The target was a bacterial YCII-related domain-containing protein.

Target sequence: MYVAIFFQDLPGTAARRQAVVSEHRKYMEARSSQVLAAGATFTDDGKAVKGGSYVISVASMEEARAFVDNDPFTKAGLRAFVTIQPWIKAVFDGQFNIPTDDSPLYASSVA

Starting nanobody, numbered sequentially like the target: QVQLVESGGGLVQAGGSLRLSCAASGFTISNDLAAWYRQAPGKEREWVAAINGSGDQTKYADSVKGRFTISRDNAKNTVYLQMNSLKPEDTAVYYCYVLADAEYWGQGTQVTVSA

This is the structural model for those sequences.
Amino acid sequence: MYVAIFFQDLPGTAARRQAVVSEHRKYMEARSSQVLAAGATFTDDGKAVKGGSYVISVASMEEARAFVDNDPFTKAGLRAFVTIQPWIKAVFDGQFNIPTDDSPLYASSVA
Amino acid sequence: QVQLVESGGGLVQAGGSLRLSCAASGFTISNDLAAWYRQAPGKEREWVAAINGSGDQTKYADSVKGRFTISRDNAKNTVYLQMNSLKPEDTAVYYCYVLADAEYWGQGTQVTVSA
């Protein structure tokens, strides 16, 4: 399954982030086969980090939480808030991937 | 005319309570992380508490857990810090912070806790 993850980071943590960035990079590199996308998010003016977002492939929501919990940035206390939600790869890297029998998926979005 | 204005600081005896308010003007804060920081004389500014845009998730520094509560009222464009069981070591200037399209800091409000 795919999972979308959104982070809001604690502000004023640039030194703490720098202290663990090499460990974080190695963590993500070792798991790159399960990472569809990962990146930092910024203020509109590009001058401050707000957090980040990941899209990952995992077997369960428990594995998604473990992926987040084992991240060196999480262990260093950089993540103020984390949102973890199941995600469907409808379009990725310009490729249209919607399931051919999609009626239950789209029907469930109507209240 | 974007600004954050803190209020509610003052002098209080140890064990007492204060409620700080932070009103935003010139922008809407309802989707943005808000936080409180404090700076004691001769010390580095330190993080105290944070709240997400919807107000359903909060986080606290270990030194204030169980004593301080951050909250927000998005209809009033305001963030609050309820400070209970105050200690002399809580004496500091308290700053409101919002991370929106840019970083925004208030001017600070003095909190003094007497023994």

All structures and effects described here were computed, with each design judged at its predicted interface, and none was measured.

Round one combined p.Asp32Leu in the nanobody's CDR1, p.Lys59His in CDR2 and p.Tyr97His in CDR3, and predicted affinity fell sharply. Asp32 had only grazed target Lys50, but Tyr97 had packed on target Pro11, and Lys59 had lain against target Ala80 and Phe81 while hydrogen bonding to the Arg79 backbone. The variant could not be placed reliably, so no single edit could be blamed.

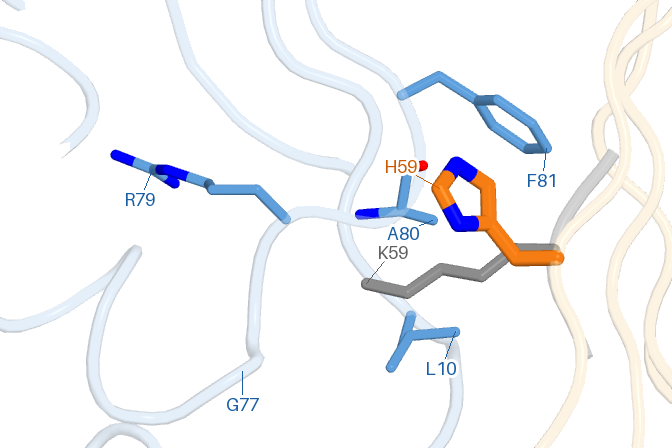
The p.Lys59His edit near target Arg79, Ala80 and Phe81, with the old side chain gray, the new one orange and target residues blue. These views use one predicted model apiece and draw its polar contacts as dashes; the text counts only contacts that most of the models share.

Round two made p.Ile51Leu alone, in CDR2, and it was predicted to be deleterious. Ile51 had hardly touched target Phe81, so the contacts did not explain why the binding pose became uncertain. This position usually faces into a nanobody's core, and isoleucine's branching may have helped support the loop.

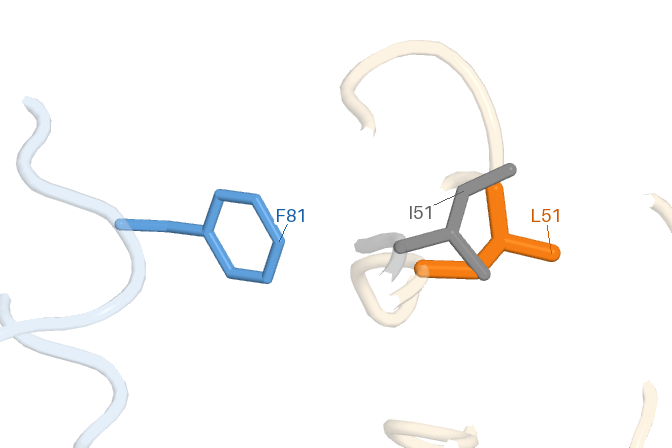
The p.Ile51Leu edit and target Phe81.

In round three, p.Leu33Arg, p.Ile51Val and p.Leu99Asn were together predicted to be strongly deleterious. Leu33 in CDR1 had packed on target Pro11 and Phe81, and Leu99 in CDR3 on target Lys50. No dependable pose emerged. Arginine seemed a poor partner for those nonpolar rings, though its effect was not separated from the others.

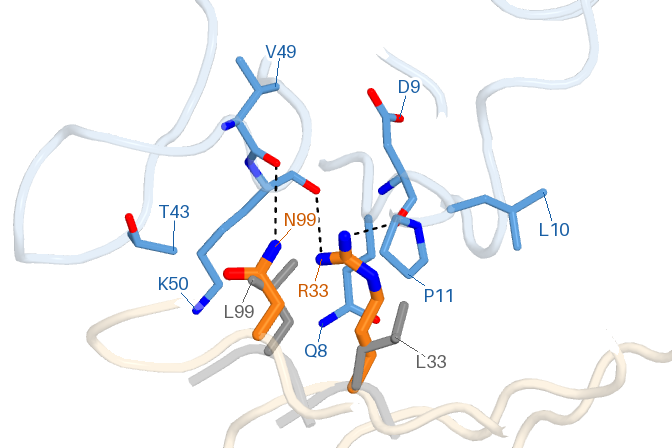
The p.Leu33Arg and p.Leu99Asn edits near target Gln8, Pro11 and Lys50.

The CDR3 edit p.Asp101Ser, in round four, was predicted to be neutral. Like aspartate, serine rested against target Asp44 and made a backbone-to-backbone hydrogen bond with it. Such a bond needs no particular side chain, which probably explained the tolerance. The starting sequence remained the working design.

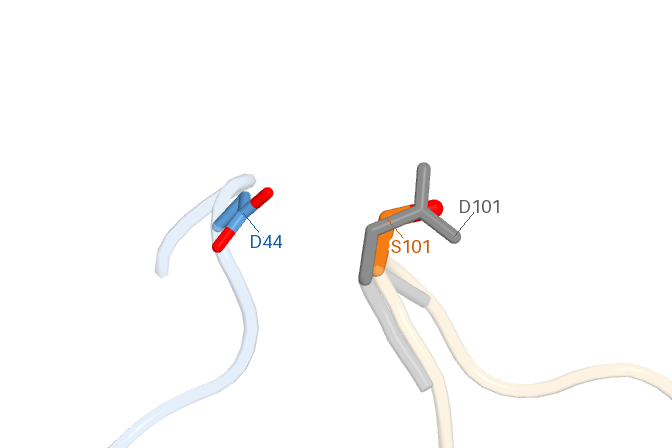
The p.Asp101Ser edit beside target Asp44.

With p.Thr58Phe, p.Ala100Tyr and p.Ala102Glu in round five, predicted affinity fell. Thr58 in CDR2 had only brushed target Phe81. In CDR3, Ala100 had bonded through its backbone to target Lys50, and Ala102 had skirted target Thr43 and Asp45. Added bulk, or an acid near Asp45, might have interfered, but the pose was too uncertain to tell.

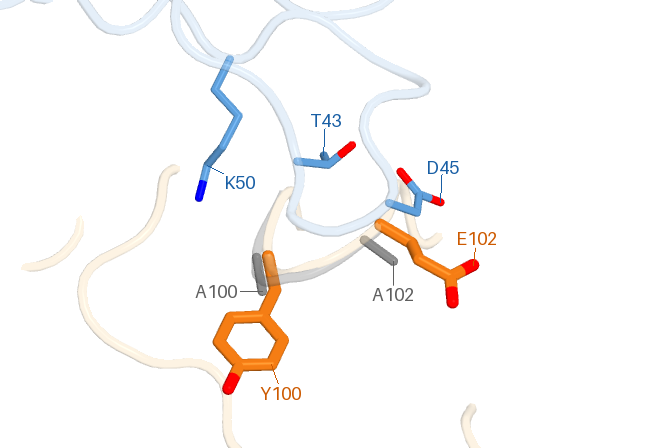
The p.Ala100Tyr and p.Ala102Glu edits near target Thr43, Asp45 and Lys50.

Round six tried p.Asp32Arg, p.Ala100Leu and p.Ala102Lys, a set predicted to be highly deleterious. Again the nanobody had no convincing placement. Arginine at 32 would have brought a positive charge toward target Lys50, and both CDR3 alanines had once more been enlarged, so either repulsion or crowding was plausible.

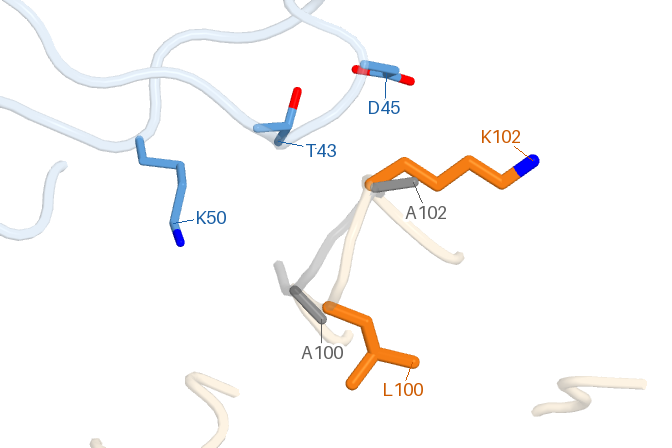
The p.Ala102Lys and p.Ala100Leu edits near target Thr43, Asp45 and Lys50.

Round seven brought together p.Tyr97Ile, p.Leu99Asn and p.Asp101Asn, all in CDR3, and predicted affinity rose. Ile97 still packed on target Pro11 and Asn99 on target Lys50, but the pose shifted and Asn101 had no lasting contact. Nanobody Leu33 reached target Gln8 and nanobody Ala35 reached Pro11, while Ala100 lost its bond to Lys50 and Glu103 left target Ala48.

The smaller residue at 97 may have let the proline settle closer to CDR1, although the gain belonged to the edits as a group. This variant became the working design.

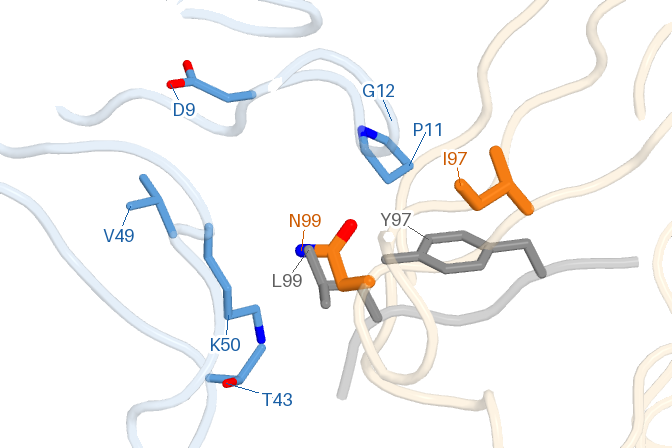
The p.Leu99Asn and p.Tyr97Ile edits near target Pro11, Gly12 and Lys50.

Round eight's p.Leu33Met left predicted affinity essentially unchanged. Methionine kept leucine's contacts with target Gln8, Pro11 and Phe81 and also reached Ala80. Either nonpolar side chain apparently covered this patch adequately, and Leu33 was retained.

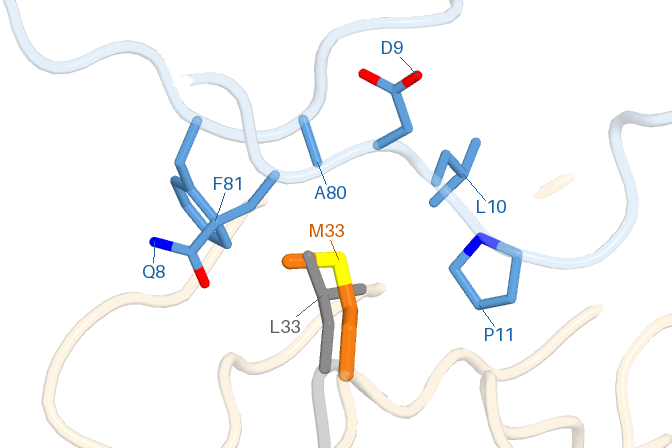
The p.Leu33Met edit among target Gln8, Pro11, Ala80 and Phe81.

In round nine, p.Ile51Trp, p.Gln57Val and p.Glu103Trp produced a steep fall in predicted affinity. Gln57 in CDR2 had packed on target Phe81, whereas Ile51 had only marginal contact with that ring, as had Glu103 in CDR3 with target Ala14. The tryptophans may have been too large, or valine too short, but there was no trustworthy pose to inspect.

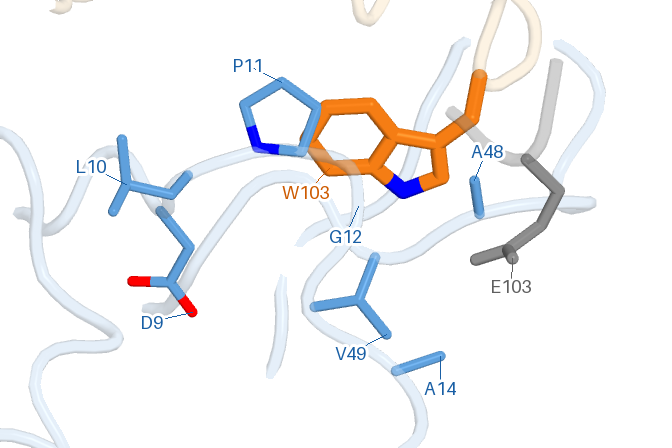
The p.Glu103Trp edit, laid onto the earlier design's pose, near target Gly12, Ala14 and Ala48.

Round ten made the reversion p.Asn99Leu, which was predicted to be beneficial. Where asparagine had packed on target Lys50, leucine touched both Lys50 and Pro11. Nanobody Tyr37 now packed on Pro11 too, and Asn101 lay against target Asp44 with the backbone bond restored, though Leu33 lost target Gln8.

In this setting, a nonpolar side chain seemed to enclose the proline better. The variant became the working design, differing from the start only by Ile97 and Asn101.

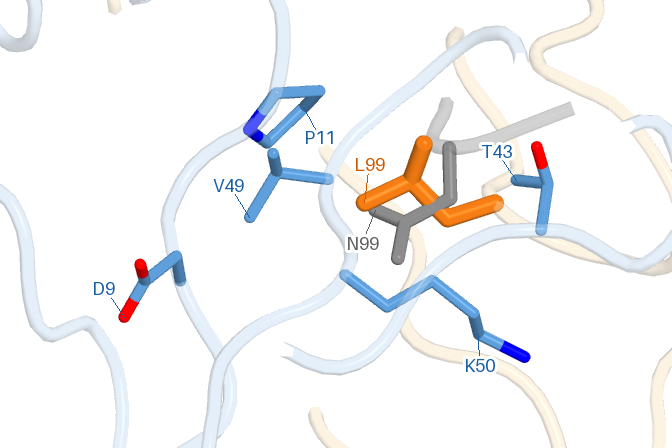
The p.Asn99Leu edit near target Pro11, Thr43 and Lys50.

Round eleven introduced p.Gln57Phe, p.Thr58Phe and p.Lys59Tyr along CDR2, and the combination was predicted to be severely deleterious. Gln57 and Lys59 had both rested on target Phe81, with Thr58 at its edge. Aromatic rings can pack well on phenylalanine, but this run of them gave no credible pose, perhaps because it crowded the site or distorted the nanobody's strand.

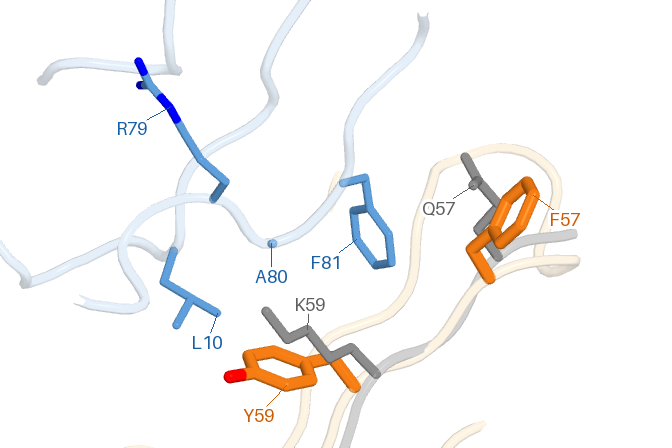
The p.Lys59Tyr and p.Gln57Phe edits near target Arg79, Ala80 and Phe81.

After p.Ile97Tyr, p.Leu99Ser and p.Asn101Asp in round twelve, predicted affinity dropped greatly. Tyr97 still packed on target Pro11, and Asp101 kept the backbone bonds that Asn101 had made with target Asp44 and Asp45. Ser99, however, traded leucine's packing on Pro11 and Lys50 for a backbone bond to that target lysine, and nanobody Ala35 lost Pro11. A looser fit around the proline was a likely cause, possibly compounded by returning an acid to the target's acidic loop.

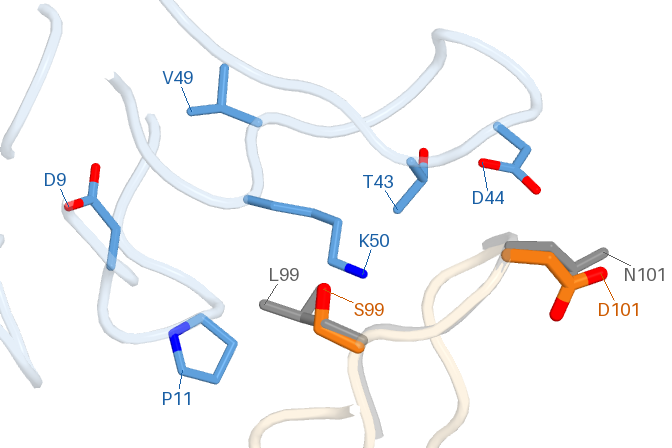
The p.Asn101Asp and p.Leu99Ser edits near target Pro11, Asp44 and Lys50.

Round thirteen combined p.Ile51Phe, p.Lys59Ser and p.Glu103Arg, with a large fall in predicted affinity. Lys59 had engaged target Arg79, Ala80 and Phe81, and Glu103 had by now returned to target Ala48. The new contacts could not be assigned reliably. Replacing Ile51 was a suspect, given round two, but the shortened lysine and the charge reversal could also have contributed.

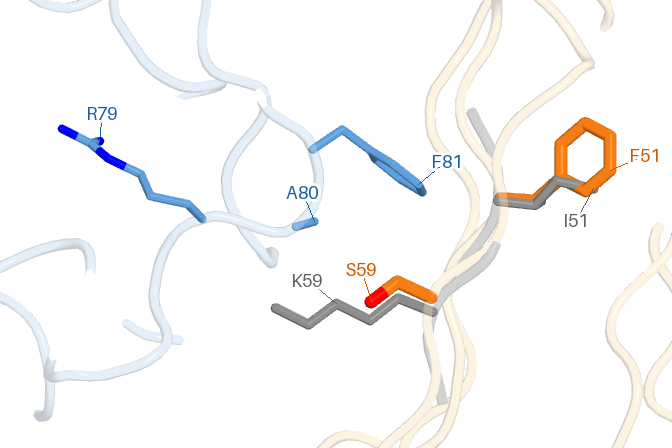
The p.Lys59Ser and p.Ile51Phe edits near target Arg79, Ala80 and Phe81.

On its own in round fourteen, p.Lys59Thr was predicted to be neutral. Threonine gave up the hydrogen bond to the target's Arg79 backbone but still packed on Ala80 and Phe81, and nanobody Leu33 regained target Gln8. The lysine's bond therefore looked dispensable, at least while that packing survived. The working design kept Lys59.

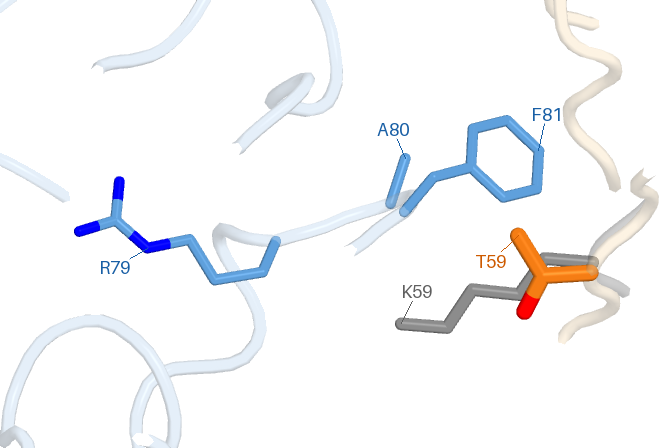
The p.Lys59Thr edit beside target Arg79, Ala80 and Phe81.

The edits of round fifteen, p.Ile51Leu, p.Ile97Met and p.Leu99Trp, were predicted to be markedly deleterious. Ile97 and Leu99 had both packed on target Pro11, and tryptophan may have overfilled the space between that proline and target Lys50. With no settled pose, and with Leu51 already unfavorable alone, the CDR3 edits could not be judged separately.

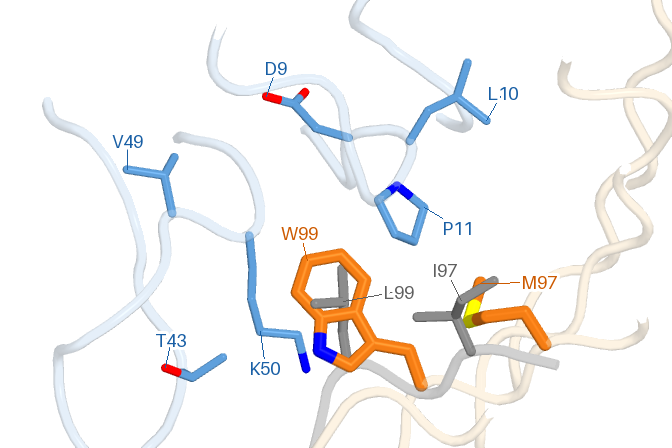
The p.Leu99Trp and p.Ile97Met edits near target Pro11, Val49 and Lys50.

Round sixteen made p.Ile97Tyr, p.Ala100Gly and p.Asn101Tyr, and predicted affinity fell far below that of the working design. Tyr101 preserved the backbone bonds to target Asp44 and Asp45 and packed on both, while Gly100, like alanine, made only glancing contacts. Tyr97 touched target Pro11, but nanobody Ala35 and Leu99 both lost it, with Leu99 now meeting target Thr43.

As in round twelve, tyrosine at 97 coincided with Ala35 leaving the proline, suggesting that the ring held the surfaces apart. Glycine may also have loosened CDR3.

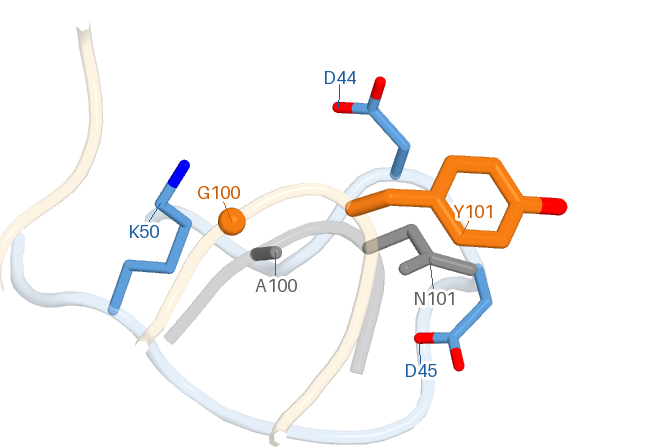
The p.Asn101Tyr and p.Ala100Gly edits near target Asp44, Asp45 and Lys50.

Round seventeen joined p.Ala34Val, p.Lys59Thr and p.Leu99Asn, and the set was predicted to be beneficial. Position 34 in CDR1 had no stable target contact before or after, and Thr59 retained only target Phe81. Asn99 packed on target Pro11 and Thr43, hydrogen bonded to the target's Val49 backbone, and bonded through its own backbone to Lys50. Nanobody Leu33 gained target Gln8 and Trp105 gained target Gly12, while Tyr37 stopped packing on Pro11 and nanobody Ala50 left Phe81.

Leucine had been favored over asparagine in round ten, so the value of Asn99 seemed to depend on its surroundings. Val34, perhaps acting from within the fold, or Thr59 may have helped position the amide to bond, but neither was isolated in this setting. All three edits entered the working design.

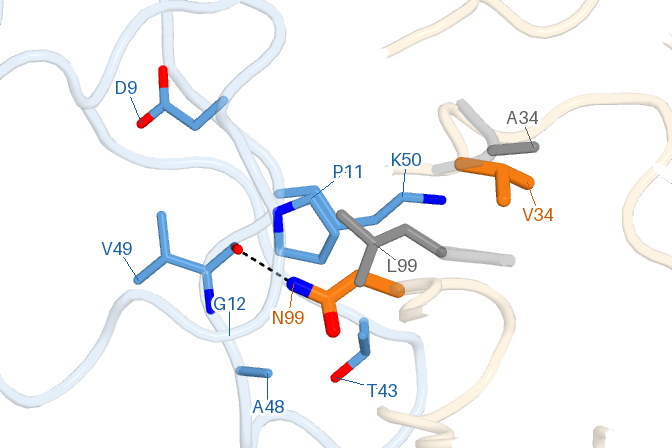
The p.Leu99Asn and p.Ala34Val edits near target Pro11, Thr43, Val49 and Lys50.

That design was the best of the run, with a confidently modelled interface and a predicted affinity far above the start. It carried p.Ala34Val, p.Lys59Thr, p.Tyr97Ile, p.Leu99Asn and p.Asp101Asn.

Final sequence: QVQLVESGGGLVQAGGSLRLSCAASGFTISNDLVAWYRQAPGKEREWVAAINGSGDQTTYADSVKGRFTISRDNAKNTVYLQMNSLKPEDTAVYYCIVNANAEYWGQGTQVTVSA

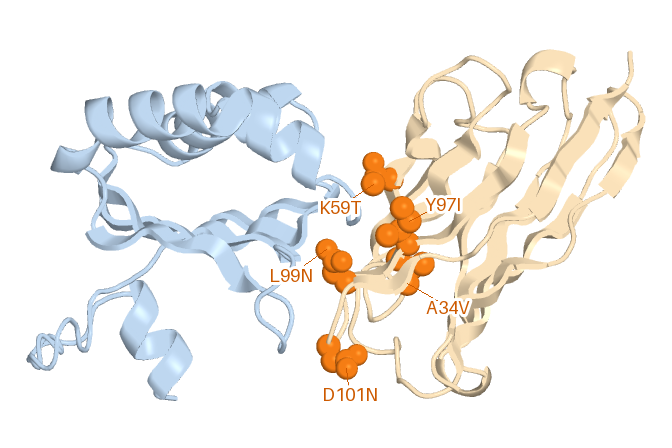
The final complex, with the target pale blue, the nanobody pale orange and side chains that differ from the start as orange spheres.

Overall, the predictions favored a close fit around the target's Leu10–Gly12 loop. Nanobody Leu33, Ala35, Ile97 and Asn99 surrounded Pro11, and the framework helped: Trp47 packed on Leu10 and Trp105 on Gly12, while Tyr37 and Arg45, along with CDR3's Glu103, hydrogen bonded to the loop's backbone. Position 33 accepted leucine or methionine, and the better designs had compact isoleucine at 97. Target Phe81, on a nearby strand, was covered by Leu33 and the modestly sized Asn52, Gln57 and Thr59.

On the target's polar side, the models favored an acid at nanobody position 32, which finally formed a salt bridge with Lys50. Position 99 suited leucine for packing, or asparagine when it could also bond to the Val49 backbone. Position 101 met target Asp44 and Asp45 largely through its backbone, with uncharged asparagine in the best design.

The predictions argued against replacing nanobody Ile51. Less firmly, since these edits came in groups, they disfavored restoring Tyr97, enlarging Ala100 and Ala102, placing arginine at 32 or 33, and crowding CDR2 with aromatic rings.